Biochemist: What surface does this antibody Fv cover on its target, a putative ribosomal subunit interface protein from Sutterellaceae?

The target sequence is: MPLQIVFHGINRSPAVETAVQKEVEGLKRFDNQLGPCKVTVTQEGHQTIGAFTVQVTLTASGHEVVVSRSNMDVMAAINEVFDVVRRSVKEEADKRRHH

The starting Fv is: VH: QVQLVQSGAEVKKPGASVKVSCKGSGYTFTELSIHWVRQAPGQRLEWIGEIIPKYGISKYNQKFKGRVTLTVDISASTAYMELSSLRSEDTAVYYCARGEKYDGRIITPGIWGQGTLVTVSS VL: DVVMTQSPLSLPVTPGEPASISCRSSQSLVYSNGKTILNWYLQKPGQSPQLLIYGVSNRFSGVPDRFSGSGSGTDFTLKISRVEAEDVGVYYCMQLLYPDITFGQGTKVEIK

The two are predicted to dock like this:
């Protein structure tokens, strides 16, 4: 599964890339038919107002999954968005197996 | 007491690089951004960039992109600003400044270091 | 970049008298949640800048109530109701909504 990580309004961060890579790798346990994944990490202001927004786009079982979460802590935003993504991927895979 | 203590004054030749340090004490270093701001003689304050130490996430003023690098050493509670390809126009006092938690908000910049004079001359 | 323009650039005052400093931004400083992102700093002679006002009108810790901030959109004002000798220095407005943080030119307040 190809993974693209894009940073908007901030410089590339190896720590953020590593965290995202770990989360994306963990998705494979729920579905072996995952399409390309794009993760966008954005901060449009500064720490005083500039929450990090993490958006994940991927295809799971023929459906596009688009989830976005924002948090003042970028690692929390990653955890929150991937909690939703994992649930969505598992649900689509479960539907495919039990249909 | 929260303090930001910067390295001493530097004299550099054009084309060289300078690395200014900013040591934080009296708080948990990792979560609040460190900003770098300079003031050339008789000029306004000019923002250089910021870094969040915990994640190494940085932003640079477009003017300095390609010449500035912001880094941290978390174990030493120290932020660094390196400016390369120095010119006489880079002669300034360089400040570090921290974000501040106050009134349920993060205010940025809040607390400032004492400044570091960098002189670029032939 | 967002240009911050201060007026006046020099402000001689008599102690005990009011002072007023204007700051105008080239673009709106209102964030999508309705908050306005503008701060005021004082740099006393020979010192580092210090925060006075954040978010247009909020006094930072230890700032006397003779300092007040107001404004909206692109036009902002810092007022000192009664100037004291310790208030001399250069006052800067600053925006931090947009990616490149920018400061005004500064307003030098001095006792005449």
């Amino acid at each position: 599964m190809p993974l693209q990580i894009v940073f908007h309004g901030i410089n590339r961060s190896p720590a953020v890339e590593t965290a995202v890579q770990k989360e994306v790798e963990g998705l494979k346990r729920f579905d072996n038919q995952l399409g390309p994944c794009k993760v966008t990490v954005t901060q449009e202001g500064h720490q005083t107002i500039g929450a990090f927004t993490v958006q994940v786009t991927l295809t799971a079982s023929g459906h596009e999954v688009v989830v976005s979460r924002s948090n003042m802590d970028v690692m929390a935003a990653i955890n929150e968005v991937f909690d939703v993504v994992r649930r969505s991927v598992k649900e689509e895979a479960d539907k495919r197996r039990h249909h | 007491q929260v303090q930001l203590v910067q390295s001493g004054a530097e004299v550099k030749k054009p084309g060289a690089s300078v690395k200014v340090s900013c040591k934080g004490s009296g708080y948990t270093f990792t979560e609040l951004s460190i900003h770098w701001v300079r003031q050339a003689p008789g000029q306004r304050l000019e923002w250089i960039g910021e870094i969040i130490p915990k994640y190494g996430i940085s932003k640079y003023n477009q003017k300095f992109k390609g010449r500035v690098t912001l880094t941290v050493d978390i174990s030493a509670s120290t932020a660094y600003m390196e400016l390369s390809s120095l010119r006489s126009e880079d002669t300034a006092v360089y400040y570090c400044a921290r974000g501040e938690k106050y009134d349920g908000r993060i205010i940025t910049p809040g607390i400032w270091g004492q400044g570091t004079l960098v002189t670029v001359s032939s | 970049d967002v240009v911050m323009t201060q007026s006046p650039l020099s402000l001689p005052v008599t102690p005990g008298e009011p002072a007023s400093i204007s700051c105008r931004s080239s673009q709106s400083l209102v964030y999508s949640n309705g908050k306005t992102i503008l701060n005021w700093y004082l740099q006393k002679p020979g010192q580092s800048p210090q925060l006075l006002i954040y978010g247009v009108s909020n006094r930072f810790s230890g700032v006397p109530d003779r300092f007040s901030g107001s404004g909206s959109g692109t036009d902002f004002t810092l007022k000192i109701s009664r100037v004291e000798a310790e208030d001399v220095g250069v006052y800067y407005c600053m925006q931090l909504l947009y990616p490149d943080i920018t400061f005004g030119q500064g307003t030098k307040v001095e006792i005449k």

Structural biologist: It covers mostly loops, plus the neighboring ends of helices and strands. The loop from E44 to I49 lies beside a hydrophobic patch formed by I10, V16, F52, V74 and M75. All structures and binding effects here are computed, and only experiments could confirm them. Binder residues carry HC or LC for heavy or light chain, and unprefixed residues are the target's. Numbering runs sequentially along each chain.

Biochemist: The starting Fv is our baseline. In CDR-H2, HC Y55 rests against V74 and M75 and hydrogen-bonds to S13 and D73, while HC S58 bonds to N11. What do HC Y55D and HC S58D do?

Structural biologist: Computed binding goes down, and the variant cannot be placed reliably. Aspartate at HC 55 would remove a ring from the hydrophobic patch and put negative charge near D73, though either change could be responsible.

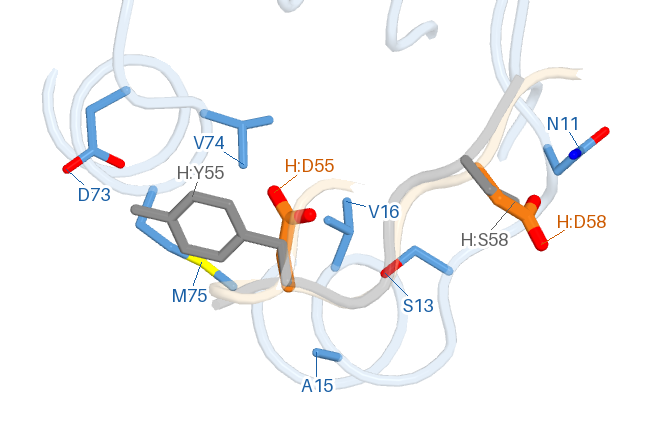
HC Y55D and HC S58D are overlaid on the baseline pose near N11, D73, V74 and M75, with old side chains gray, new ones orange and target residues blue. These views use one predicted model apiece and draw its polar contacts as dashes; a bond that most other predictions lack is treated as absent in the text.

Biochemist: HC I52 touches the target's F52, and LC I101 touches H46. How about HC I52F with LC I101Q?

Structural biologist: That is a predicted loss, with no trustworthy pose. The larger ring may crowd its site, or the polar glutamine may support H46 less well.

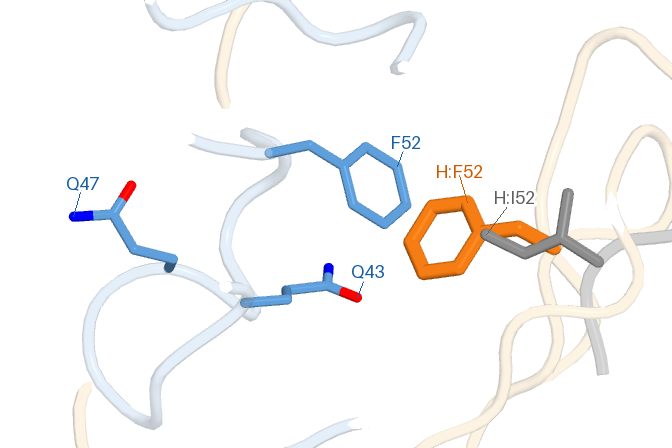
HC I52F is shown with target Q43, Q47 and F52.

Biochemist: HC E50 lies against H46 and hydrogen-bonds to it. What if HC E50R accompanies HC S58D, at the N11 contact?

Structural biologist: The pair is inferior by the score. Its contacts are uncertain, but a long, positive arginine seems a poor substitute for a carboxylate that can accept a hydrogen bond from histidine.

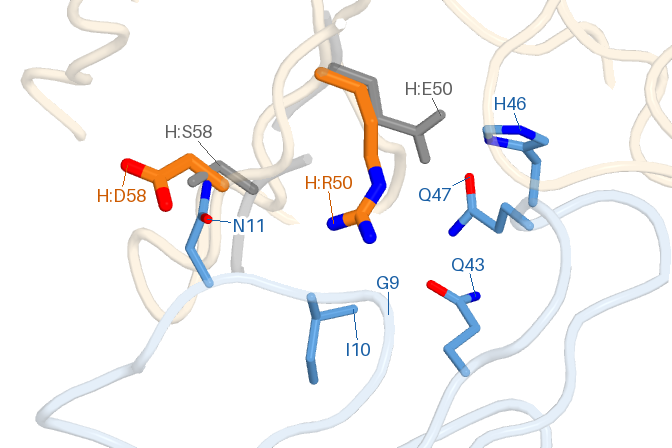
HC E50R and HC S58D are overlaid on the baseline pose near N11, Q43 and H46.

Biochemist: LC Y31 leans on I49, and LC P99 makes a backbone hydrogen bond to H46. What follows from LC Y31T and LC P99A?

Structural biologist: They are predicted to diminish binding, and no dependable structure emerges. Threonine may fall short of I49, while losing proline could loosen the loop that meets H46.

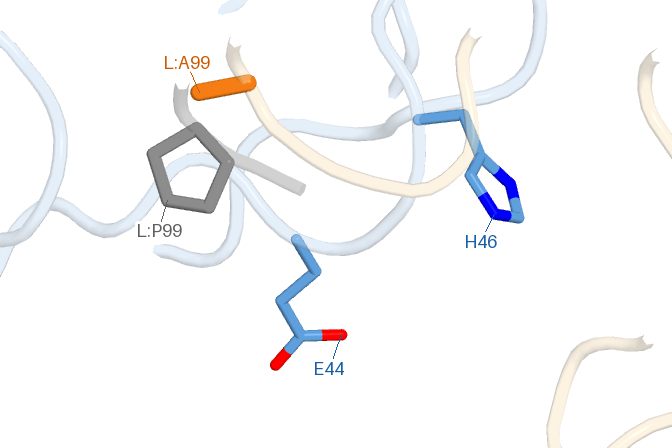
LC P99A appears beside E44 and H46.

Biochemist: HC L32 only grazes Q47. HC K59 runs along G9, I10 and Q43, hydrogen-bonding to Q43 and the G45 backbone. And HC L32I with HC K59T?

Structural biologist: Computed binding goes down. The geometry is unresolved, but threonine is probably too short to bridge the target's loops as lysine does.

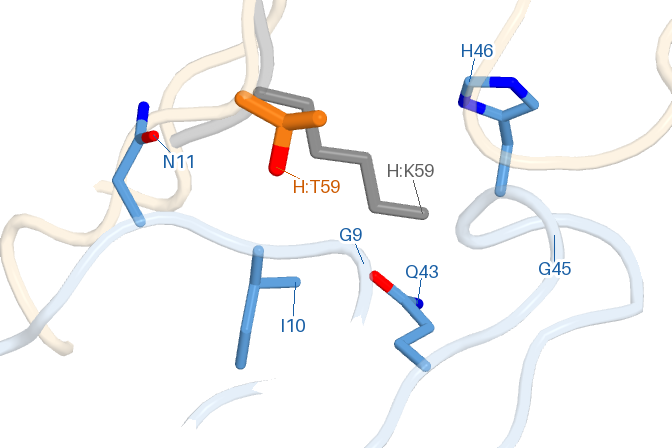
HC K59T is overlaid on the baseline pose near G9, I10, Q43 and G45.

Biochemist: In CDR-H3, HC I106 sits against Q47 and T48, with a backbone hydrogen bond to T48. LC L97 skims E44, G45 and I49. How do HC I106Q and LC L97Y fare?

Structural biologist: They give a predicted loss, without a clear placement. Glutamine may sacrifice nonpolar contact, or tyrosine may be too bulky beside the target loop.

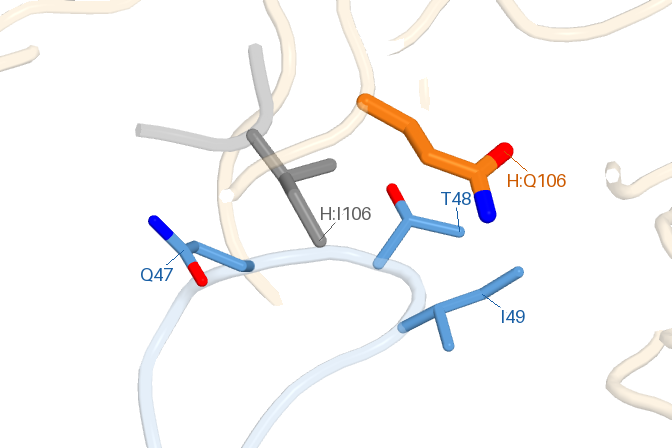
HC I106Q is shown with Q47, T48 and I49.

Biochemist: In CDR-H1, HC S33 makes backbone and side-chain hydrogen bonds to Q47. What about HC S33K, together with HC I106R at the Q47 and T48 contact?

Structural biologist: This step is inferior by the score. The new contacts cannot be assigned, but long, positive side chains may be hard to fit around Q47.

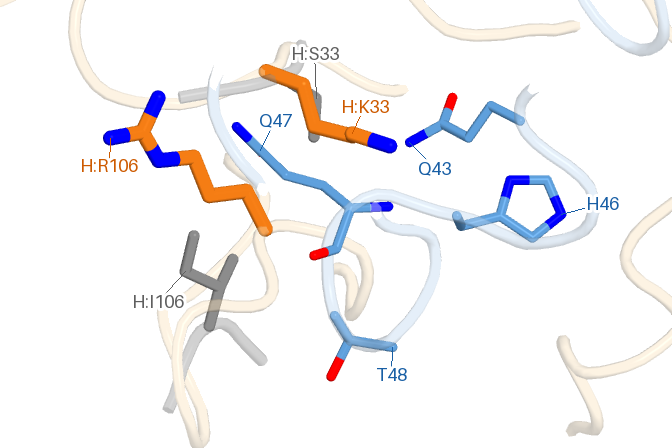
HC S33K and HC I106R are overlaid on the baseline pose near H46, Q47 and T48.

Biochemist: In CDR-L1, LC I37 touches I49. What happens with LC I37Y plus HC S33A, at the serine that bonds to Q47?

Structural biologist: Computed binding goes up, and both changes enter the baseline. HC A33 keeps the backbone bond to Q47, so the serine hydroxyl appears dispensable. LC Y37 reaches T48 as well as I49, and HC T108 now meets T48. Broader coverage of this loop plausibly helps, though the step does not separate the changes.

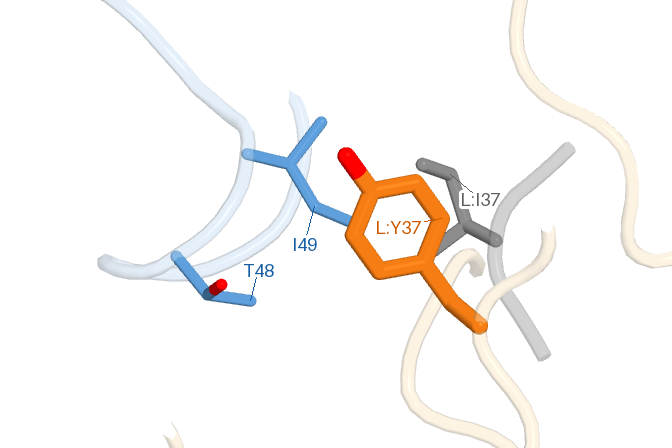
LC I37Y appears beside T48 and I49.

Biochemist: HC I57 nestles among I10, V16, F52 and V74, near HC Y55 on V74 and M75. What do HC Y55P and HC I57R give?

Structural biologist: A large predicted loss, with no credible pose. Proline removes the aromatic ring and may distort CDR-H2, while arginine would bring charge into the hydrophobic patch.

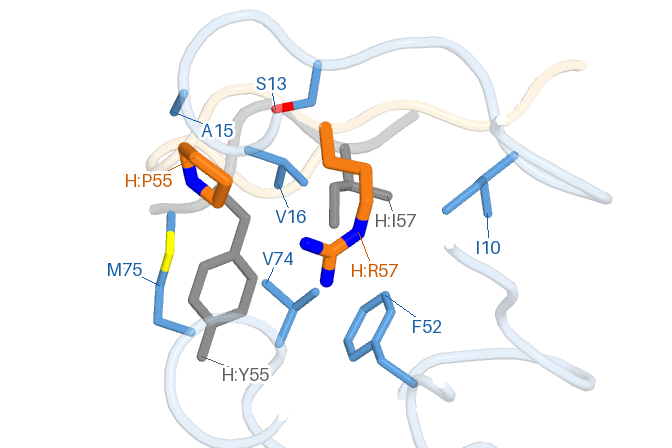
HC Y55P and HC I57R are overlaid on the baseline pose near I10, V16, F52, V74 and M75.

Biochemist: HC S58 hydrogen-bonds to N11 through backbone and side chain, and HC T108 contacts T48. How about HC S58V and HC T108Y?

Structural biologist: Computed binding goes down sharply, and the arrangement is uncertain. Valine lacks a hydroxyl for N11, and tyrosine may overfill the space beside T48.

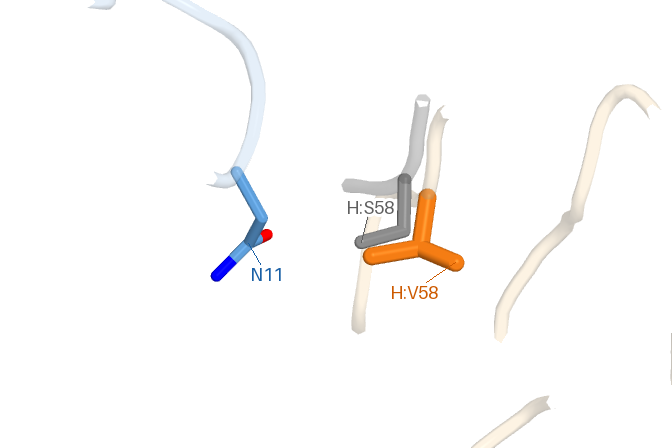
HC S58V is shown with N11.

Biochemist: HC G99 in CDR-H3 has no consistent target contact, while HC I52 touches the target's F52. What comes of HC I52L with HC G99N?

Structural biologist: They are predicted to boost binding, and both join the baseline. HC N99 hydrogen-bonds to Q47, while HC L52 leaves F52 and just brushes Q47. Elsewhere, HC K54 regains a starting salt bridge to D73 and HC I106 regains contact with T48, but HC Y55 loses its D73 bond and HC T108 eases off T48. An amide partner for Q47 is a plausible benefit, although the leucine may contribute too.

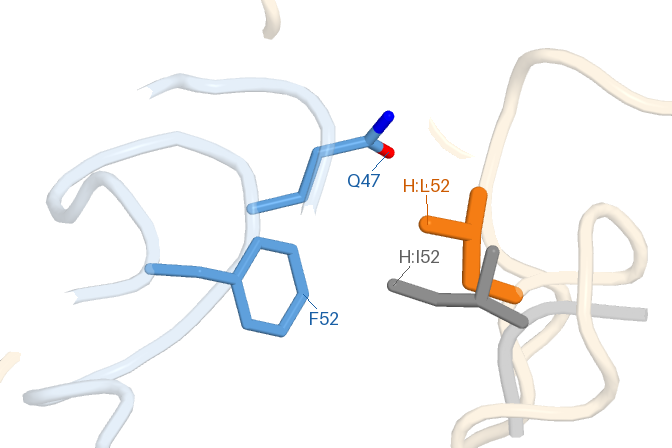
HC I52L appears with target Q47 and F52.

Biochemist: HC I57 now contacts I10, F52 and V74, and HC T108 hardly reaches T48. What about HC I57L and HC T108S?

Structural biologist: The variant is superior by the score and becomes the baseline. HC L57 retains only the F52 contact, HC S108 stays marginal at T48, and HC K59 adds a hydrogen bond to the G9 backbone. CDR-H2 may settle more favorably, but the contacts do not clearly explain the result.

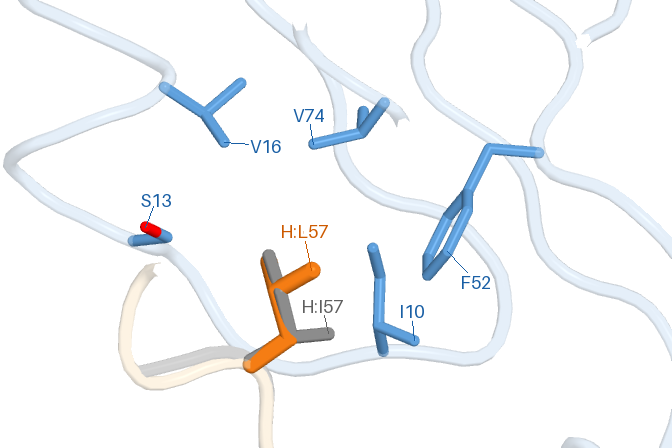
HC I57L is shown among I10, V16, F52 and V74.

Biochemist: In this baseline, HC Y55 again bonds to D73, alongside its S13, V74 and M75 contacts. HC I106 lies against Q47 and T48. What do HC Y55H and HC I106S do?

Structural biologist: They are predicted to diminish binding greatly. HC H55 keeps the tyrosine's contacts except the D73 bond. HC S106 touches T48 but loses Q47, and HC E31, HC A33 and HC N99 all lose their hydrogen bonds to Q47. The isoleucine may hold Q47 in place for those partners, though its effect is not isolated.

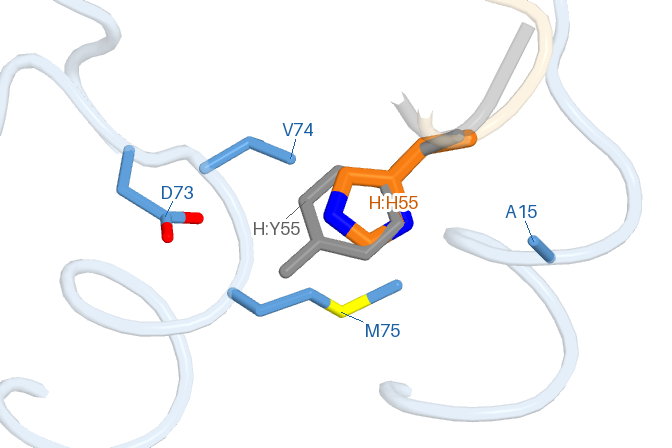
HC Y55H appears beside A15, D73, V74 and M75.

Biochemist: HC E50 bonds to H46, while HC K59 touches I10 and bonds to Q43 and the backbones of G9 and G45. How do HC E50S and HC K59Y compare?

Structural biologist: They are far inferior by the score, with no reliable model of the complex. Serine probably cannot reach H46, and a rigid tyrosine is unlikely to reproduce the bonds of lysine's flexible, charged tip.

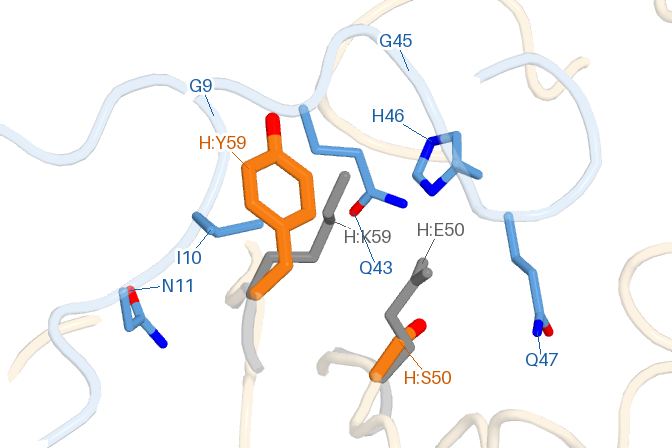
HC E50S and HC K59Y are overlaid on the baseline pose near G9, Q43, G45 and H46.

Biochemist: LC Y31 and LC Y37 both contact I49, and LC Y31 also hydrogen-bonds to E44. What happens with LC Y31E and LC Y37F?

Structural biologist: Computed binding goes down. LC F37 still meets I49, but LC E31 scarcely does and loses the E44 bond. HC K59 gains a bond to the Q43 backbone. The likelier cost is replacing a ring with negative charge near E44, though the missing hydroxyl at LC 37 could also matter.

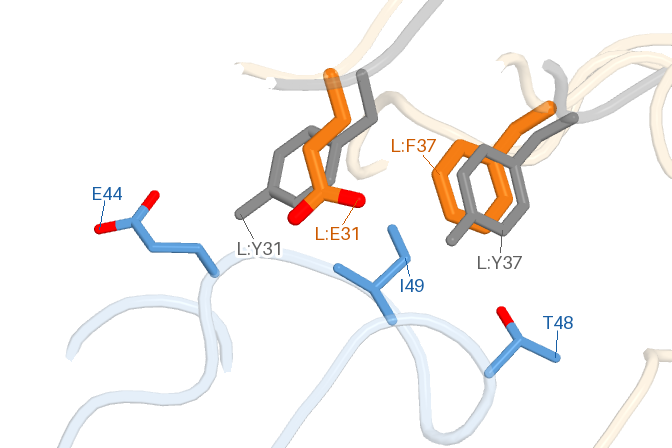
LC Y31E and LC Y37F are shown with E44, T48 and I49.

Biochemist: What if HC E50R, at the H46 contact, is paired with HC Y55H, where tyrosine meets S13, D73, V74 and M75?

Structural biologist: That brings a large predicted loss, and the pose is too uncertain to read. Each change also appears in an earlier unfavorable pair, and together they may weaken the hold on both H46 and D73.

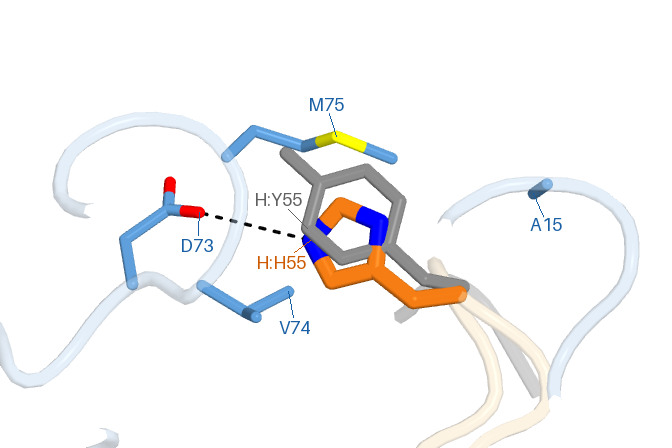
HC Y55H is shown near A15, D73, V74 and M75.

Biochemist: Which design comes out best overall?

Structural biologist: The one carrying HC S33A, HC I52L, HC I57L, HC G99N, HC T108S and LC I37Y. It shows a large predicted gain over the start, and its interface is modelled with moderate confidence.

Its sequence is: VH: QVQLVQSGAEVKKPGASVKVSCKGSGYTFTELAIHWVRQAPGQRLEWIGEILPKYGLSKYNQKFKGRVTLTVDISASTAYMELSSLRSEDTAVYYCARNEKYDGRIISPGIWGQGTLVTVSS VL: DVVMTQSPLSLPVTPGEPASISCRSSQSLVYSNGKTYLNWYLQKPGQSPQLLIYGVSNRFSGVPDRFSGSGSGTDFTLKISRVEAEDVGVYYCMQLLYPDITFGQGTKVEIK

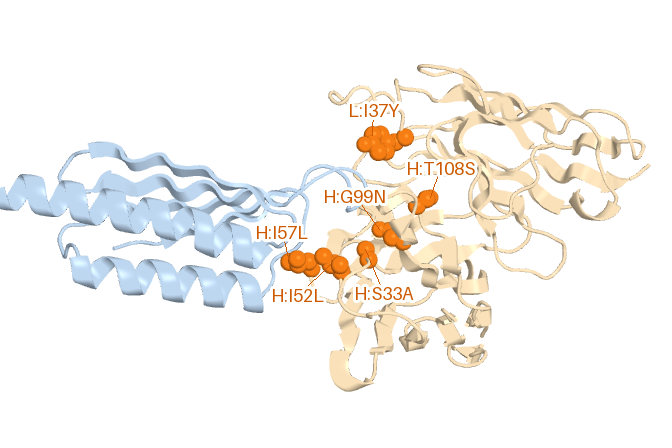
The whole final complex has the target in pale blue, the binder in pale orange and side chains that differ from the start as orange spheres.

Biochemist: So what does this target want from a binder?

Structural biologist: Because the changes come in pairs, preferences at single positions are inferences. The predictions favor enclosing the stretch from H46 to I49. H46 takes a carboxylate from HC E50, with HC W47 and LC I101 alongside. Q47 suits a small residue at HC 33, an amide at HC 99 and a hydrophobic isoleucine at HC 106. Tyrosines at LC 31 and LC 37 cover I49, while HC 108 stays small beside T48.

On the adjoining surface, they favor tyrosine at HC 55 over V74 and M75, aliphatic residues at HC 52 and HC 57, serine at HC 58 for N11, and lysine at HC 59 between the loops. They disfavor charge in the hydrophobic patch, acids near D73 or E44, long positive side chains around H46 and Q47, and shortening the side chains that reach the central loop.